Researcher: The surface this binder covers is mostly the face of a beta sheet, plus the C-terminal helix and tail, on a BolA-like protein from Saccharomycetales.

The target sequence is MNSTLITPDHLKARLAEAMPELYTAIVTDTSGGCGQSFTLVVVSNAFVGLNRIQRSRLVNQALSAEIAEIHAFSCKCFSEDEWAKQVV

The starting design, a helical minibinder of 65 residues, is SEERDIIIFALVLIRDPEISDEVILRAIRNHLREYERAGNRRMVRILRRMIRFVERRYRRRRAAQ

The two are predicted to dock like this:
Amino acid sequence: MNSTLITPDHLKARLAEAMPELYTAIVTDTSGGCGQSFTLVVVSNAFVGLNRIQRSRLVNQALSAEIAEIHAFSCKCFSEDEWAKQVV
Amino acid sequence: SEERDIIIFALVLIRDPEISDEVILRAIRNHLREYERAGNRRMVRILRRMIRFVERRYRRRRAAQ
């Protein structure tokens, strides 16, 4: 029996292994610590030139095993330039 | 910097009309706990201010319904 608790650190580590040119990933468990819902920001220049659907596909491919086990998954994808232009 | 990235992460969530205030509060509180544990008083102050803003907005939205 394979049982793995999915945590923000687990997802961040998987993204670091699987996403090309990852600048940063910010991952939050939004299910009260139950590991069932996550909200992500992923920043990578691998997204340059890609539309929203293509960007989601890269993230979903990187996290395919984990997404199959979680209830809700939301991701916002930015290039480094787009991220740098976010106003405080 | 890592601190700036966390601040922008919180703002991106706050500004997104499709993300509920409950989700936003959970996200920011998780990061607040990390900075409290690390003793980073500047980030604790900033994140607490953001949390208070979202809490007031949440109460107003709930009262309007």

How do they meet?

Modeller: All structures here, and all verdicts on whether a change helps, harms or preserves binding, are computed rather than measured. On the binder's first helix, Asp5 hydrogen-bonds to target Tyr23 and Trp83, Ile8 lies against target Trp83, Gln86 and Val88, and Phe9 covers target Ile26 and Val41. The second helix runs along target Thr28 to Thr30.

Researcher: The first step gives the binder leucine in place of Asp5, serine in place of Ile8 and tyrosine in place of Val23. What happens?

Modeller: Predicted affinity falls sharply, and the starting design remains the baseline. No reliable pose emerges. Leucine cannot make Asp5's side-chain hydrogen bonds and serine lacks Ile8's nonpolar bulk, so either may contribute.

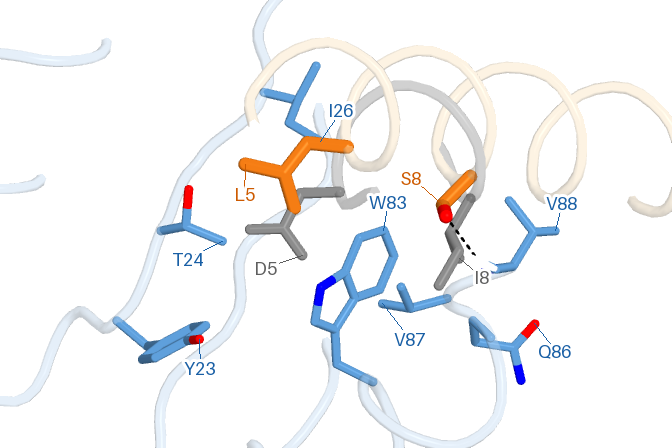
Serine in place of Ile8 and leucine in place of Asp5 near target Tyr23, Trp83 and Val88, with old side chains gray, new ones orange and target residues blue. Here and below, any dashes link polar atoms that lie close in one sampled model; the text counts only contacts that most of the models share.

Researcher: What about isoleucine in place of Phe9 and threonine in place of Val23?

Modeller: The calculation strongly disfavors the pair and cannot place the binder with confidence. Isoleucine may be too short to span target Ile26 and Val41 as the ring does.

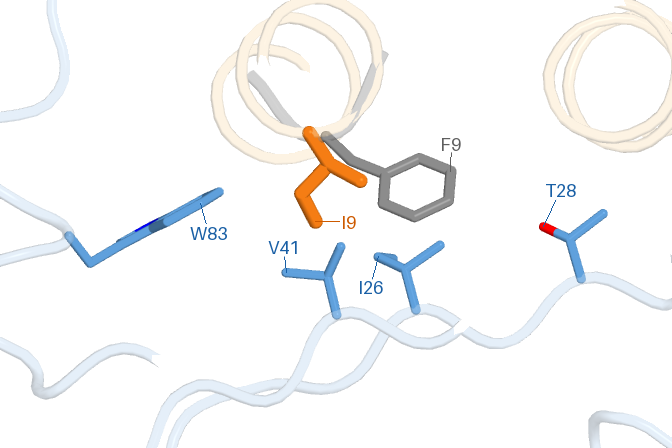
Isoleucine in place of Phe9, near target Ile26, Thr28 and Val41.

Researcher: And glutamine in place of Asp5, asparagine in place of Asp16 and histidine in place of Asn30?

Modeller: These are predicted to be highly deleterious, and the pose is uncertain. At stake are Asp5's hydrogen bonds, the salt bridge from loop residue Asp16 to target Lys76, and Asn30's hydrogen bond to the backbone of target Asp29.

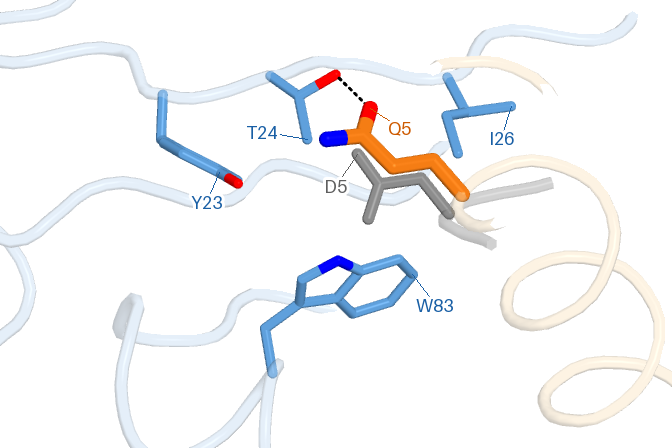
Glutamine in place of Asp5, near target Tyr23 and Trp83.

Researcher: How does histidine in place of Asp5 fare with leucine in place of Ile8?

Modeller: Predicted affinity rises, making this the baseline. His5 keeps the hydrogen bond to target Trp83, loses that to Tyr23, and rests against Tyr23 and Thr24. Leu8 keeps Ile8's partners. Binder Phe9 and Leu13 gain contact with target Thr28 and Thr39 respectively, while binder Arg4 loses its hydrogen bonds to the target backbone. Histidine may suit by combining a flat ring with hydrogen bonding, but neither change is isolated.

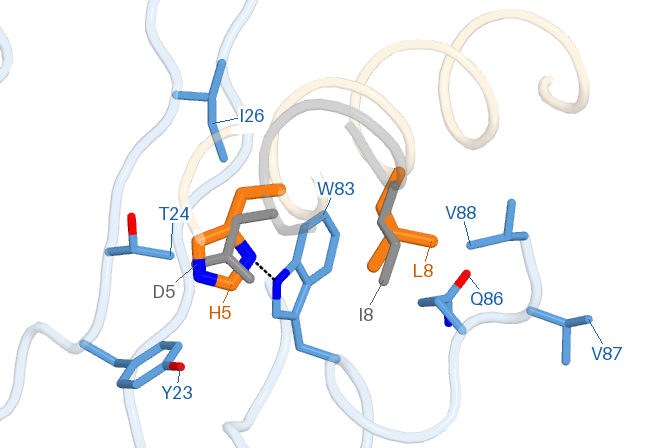
Histidine in place of Asp5 and leucine in place of Ile8, near target Tyr23, Thr24, Trp83 and Val88.

Researcher: What about alanine in place of Ile7, leucine in place of Ile19 and phenylalanine in place of His31?

Modeller: The modelled interaction gets much stronger, and all three join the baseline. On the second helix, Phe31 trades histidine's hydrogen bond to target Thr28 for packing against Ile26 and Thr28. Binder Asn30 now hydrogen-bonds to that threonine, and binder Glu18 forms a salt bridge with target Arg52. Positions 7 and 19 hardly meet the target, so covering nonpolar sheet surface with Phe31 is a plausible but unproven cause.

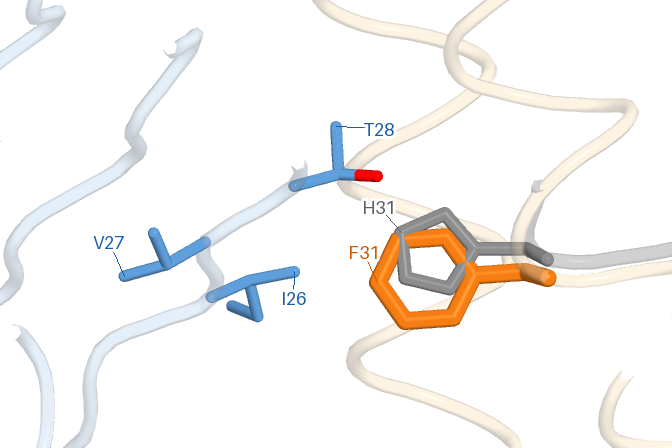
Phenylalanine in place of His31, near target Ile26 and Thr28.

Researcher: Next is tyrosine in place of Phe9, phenylalanine in place of Val12 and tryptophan in place of Phe31.

Modeller: The predicted effect is strongly negative, with no dependable pose. All three enlarge side chains already in contact, including Val12 against target Lys76, Phe78 and Gln86, which suggests crowding.

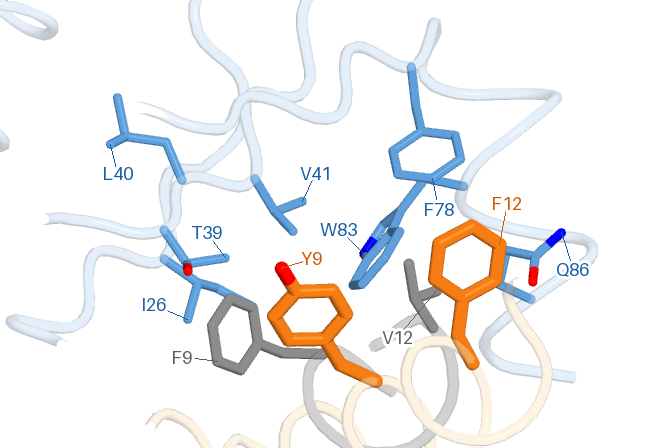
Tyrosine in place of Phe9 and phenylalanine in place of Val12, near target Ile26, Val41 and Phe78.

Researcher: And alanine in place of Glu22 with threonine in place of Val23?

Modeller: This step is predicted to be neutral, so the baseline stays. Position 22 has no lasting target contact either way, and threonine, shaped much like valine, still sits against target Thr30. That points to isoleucine at position 9 as the likelier problem in the second step.

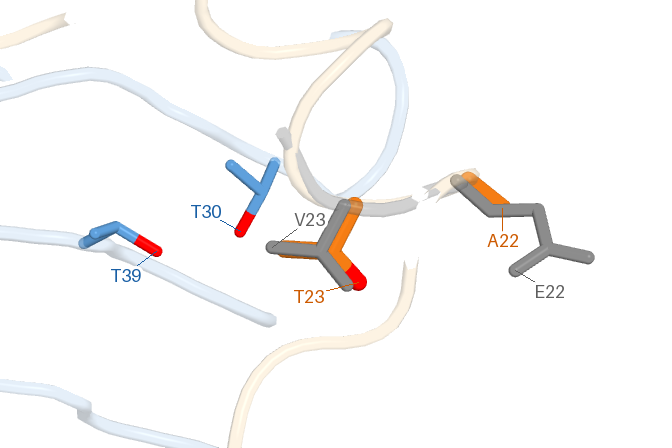
Threonine in place of Val23 and alanine in place of Glu22, with target Thr30 and Thr39.

Researcher: What about alanine in place of Leu11, threonine in place of Leu13 and, again, threonine in place of Val23?

Modeller: The set is predicted to be beneficial and becomes the baseline. Ala11 still meets target Val88 and Thr23 meets target Thr30, while Thr13 only grazes target Thr39. Binder His5, Leu8 and Phe9 gain target Ile26, Val87 and Thr39 respectively, though target Lys76 loses its salt bridge and its contact with binder Val12. Smaller side chains may let the first helix settle differently.

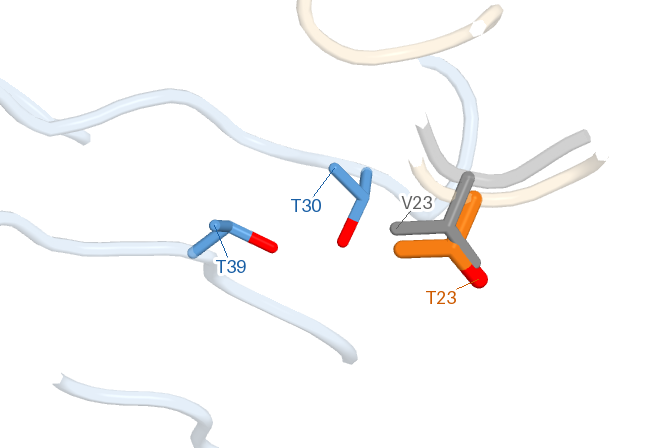
Threonine in place of Val23, with target Thr30 and Thr39.

Researcher: Now take tryptophan in place of Asp16, histidine in place of Ala27 and glutamine in place of Phe31.

Modeller: Predicted affinity falls steeply. Trp16 spreads from target Lys76 across Thr39 to Val41 and hydrogen-bonds to Ser74, while His27 stays marginal. But Gln31 loses the ring's contacts, and target Ile26 also loses binder His5 and Ile6. The new surface apparently cannot compensate for uncovering that patch.

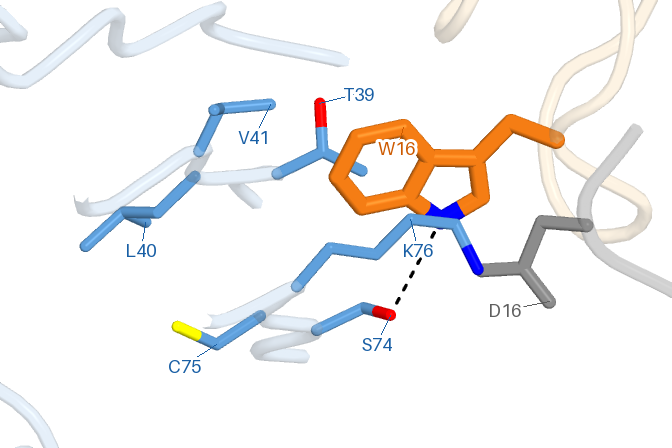
Tryptophan in place of Asp16, near target Thr39, Ser74 and Lys76.

Researcher: What follows from valine in place of His5, threonine in place of Leu19 and tyrosine in place of Asn30?

Modeller: The modelled interaction gets far weaker, leaving the pose unresolved. Valine cannot replace His5's hydrogen bond, and tyrosine is probably too long to reproduce Asn30's bonds to target Thr28 and Asp29.

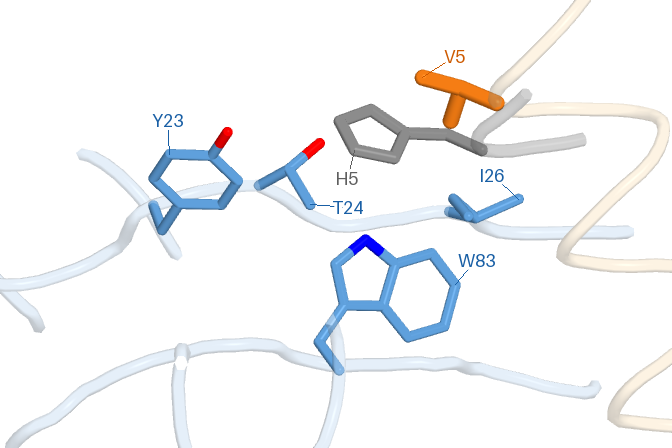
Valine in place of His5, near target Tyr23, Thr24 and Trp83.

Researcher: And leucine in place of His5, aspartate in place of Leu8 and valine in place of Glu18?

Modeller: These are heavily disfavored by the calculation. Without a trustworthy pose, I can only infer why: aspartate would bring charge against target Trp83 and Val88, while the other changes remove His5's hydrogen bond and Glu18's salt bridge.

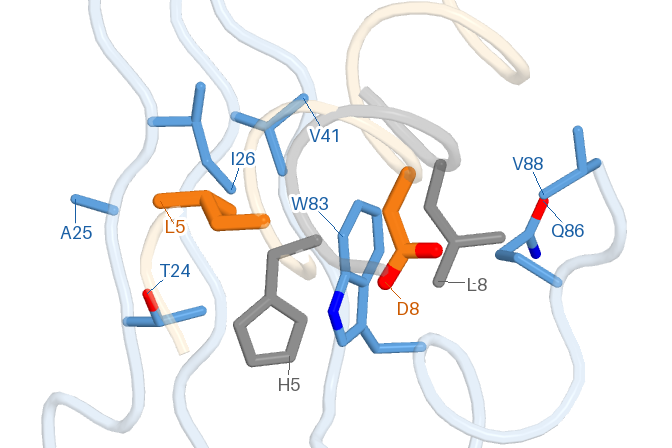
Leucine in place of His5 and aspartate in place of Leu8, laid onto the earlier pose near target Ile26, Trp83 and Val88.

Researcher: How about tyrosine in place of Phe9, leucine in place of Ala27 and alanine in place of Met50?

Modeller: The predicted effect is large and negative. Tyr9 keeps target Ile26 and hydrogen-bonds to Thr28, but leaves Thr39 and Val41. Leu27 reaches target Thr28, while position 50, on the third helix, loses a faint contact. Binder Val12 and Glu18 lose target Phe78 and Arg52, though binder Asp16 regains its salt bridge. The added hydroxyl or the bulk at 27 may shift the fit.

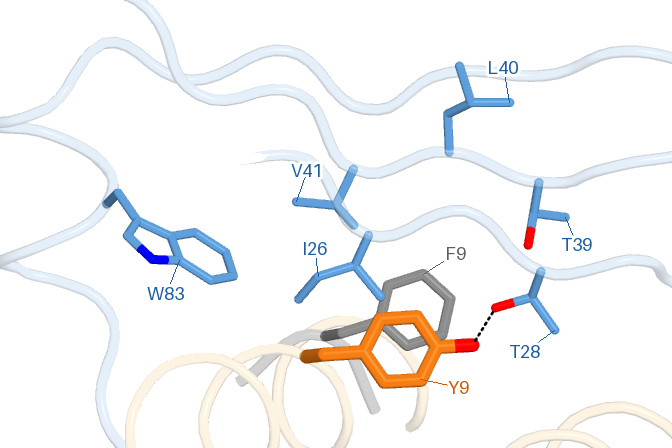
Tyrosine in place of Phe9, near target Ile26, Thr28, Thr39 and Val41.

Researcher: Next comes tyrosine in place of Leu8, glutamine in place of Glu18 and glutamine in place of Arg26.

Modeller: Predicted affinity holds about level, and the baseline is kept. Tyr8 retains most of leucine's partners and hydrogen-bonds to the backbone of target Gln86. Gln18 gives up the salt bridge, and Gln26 touches target Thr30 without bonding to its backbone. Either those links matter little or tyrosine offsets their loss.

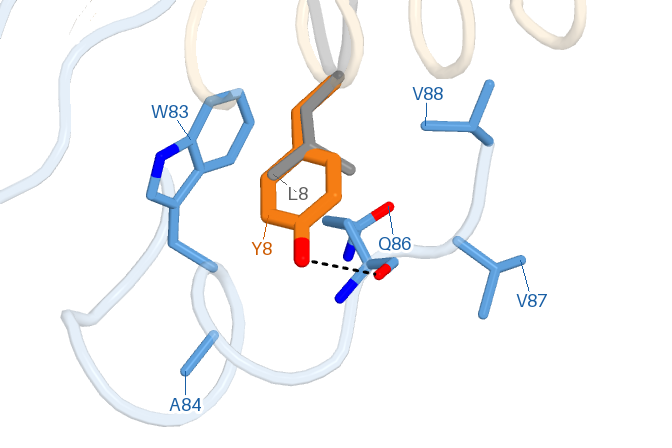
Tyrosine in place of Leu8, near target Trp83, Gln86 and Val88.

Researcher: What about isoleucine in place of Phe9, histidine in place of Leu19 and tyrosine in place of Arg26?

Modeller: This is predicted to be very deleterious, and no clear binding arrangement appears. Losing Phe9's broad cover of the sheet is again a likely cause, though Arg26's hold on target Thr30 is also at risk.

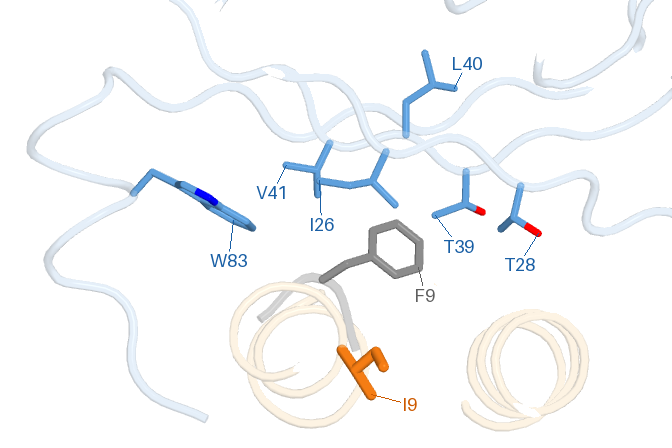
Isoleucine in place of Phe9, laid onto the earlier pose near target Ile26, Thr39 and Val41.

Researcher: And isoleucine in place of His5, serine in place of Arg26 and valine in place of Phe31?

Modeller: The modelled interaction weakens greatly. All three new side chains merely brush the target. Hydrogen bonds to target Trp83, Thr30 and Thr28 disappear, and binder Phe9 loses target Thr39, suggesting that both helices loosen.

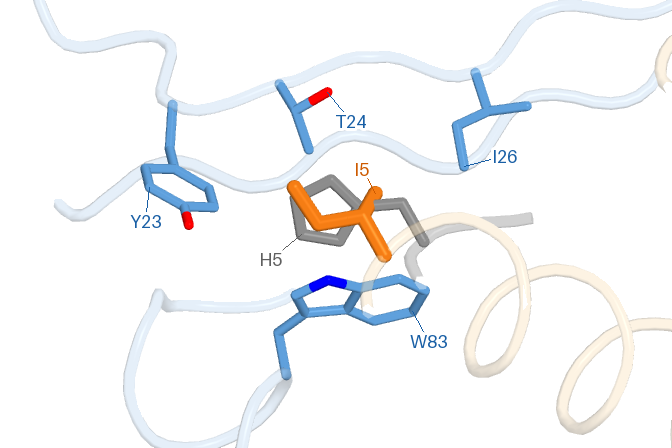
Isoleucine in place of His5, near target Thr24, Ile26 and Trp83.

Researcher: Consider arginine in place of Phe9, glycine in place of Val12 and asparagine in place of Asp16.

Modeller: Predicted affinity falls a long way, with no credible pose. Arginine would put charge on a largely nonpolar patch. Glycine removes the side chain lying against target Phe78 and Trp83 and may destabilize the helix.

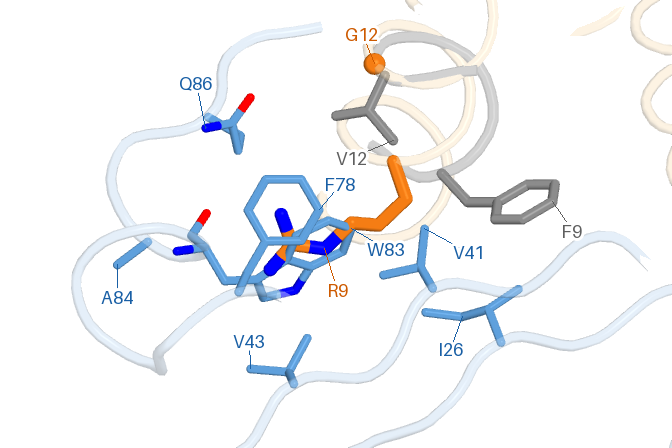
Arginine in place of Phe9 and glycine in place of Val12, laid onto the earlier pose near target Ile26, Val41 and Phe78.

Researcher: What about leucine in place of Val12 with asparagine in place of Ala27?

Modeller: The calculation strongly disfavors them. Leu12 keeps target Phe78 and Gln86 but swaps Trp83 for Lys76, and Asn27 makes no stable contact. Binder Arg15 loses a hydrogen bond to the backbone of target Val87, while binder Asp16 regains its salt bridge. These modest shifts do not explain so large a drop.

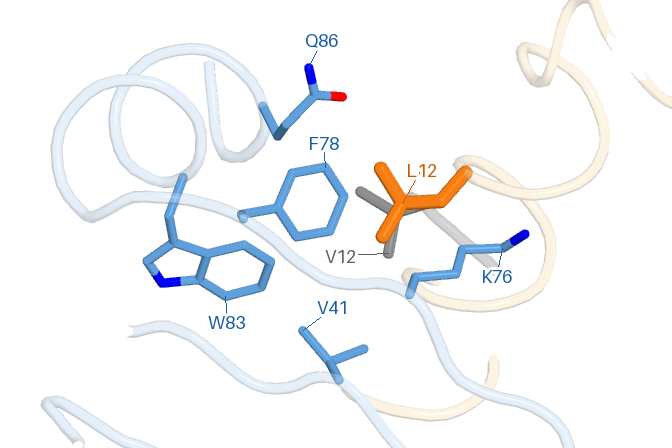
Leucine in place of Val12, near target Lys76, Phe78 and Trp83.

Researcher: Which design is best overall?

Modeller: The baseline from the eighth step, whose predicted affinity is far above the start's. It carries His5, Ala7, Leu8, Ala11, Thr13, Leu19, Thr23 and Phe31, and its interface is modelled with confidence.

Its sequence is SEERHIALFAAVTIRDPELSDETILRAIRNFLREYERAGNRRMVRILRRMIRFVERRYRRRRAAQ

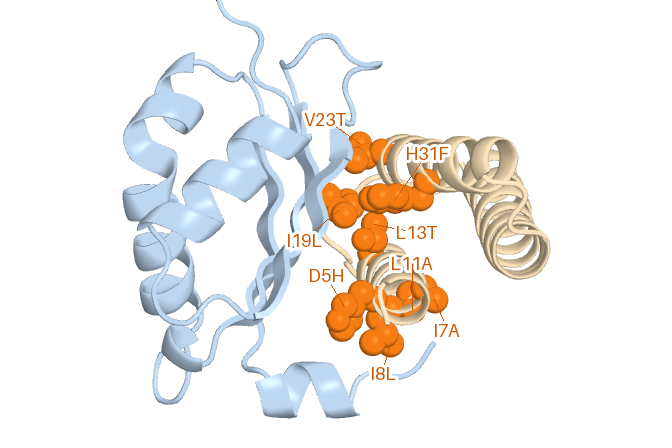
The final complex, with the target pale blue, the binder pale orange and side chains that differ from the start as orange spheres.

Researcher: So what does this target want from a binder?

Modeller: The predictions favor phenylalanine at binder positions 9 and 31, covering the sheet around target Ile26 and Thr28. They favor histidine at 5, packing near target Tyr23 while hydrogen-bonding to Trp83, and a sizeable, mostly nonpolar side chain at 8, such as leucine or tyrosine, against the target's tail. Compact valine at 12 suits target Phe78, and asparagine at 30 supplies hydrogen bonds to target Thr28 and Asp29. Small residues are tolerated at 7, 11 and 13, and neither salt bridge appears essential.

Because the changes come in groups, the warnings are inferences. The predictions argue against replacing either phenylalanine, putting aliphatic residues or glutamine at 5, putting serine or aspartate at 8, resizing Val12 or enlarging Ala27. They favor keeping the central nonpolar patch covered over adding contacts at its edge.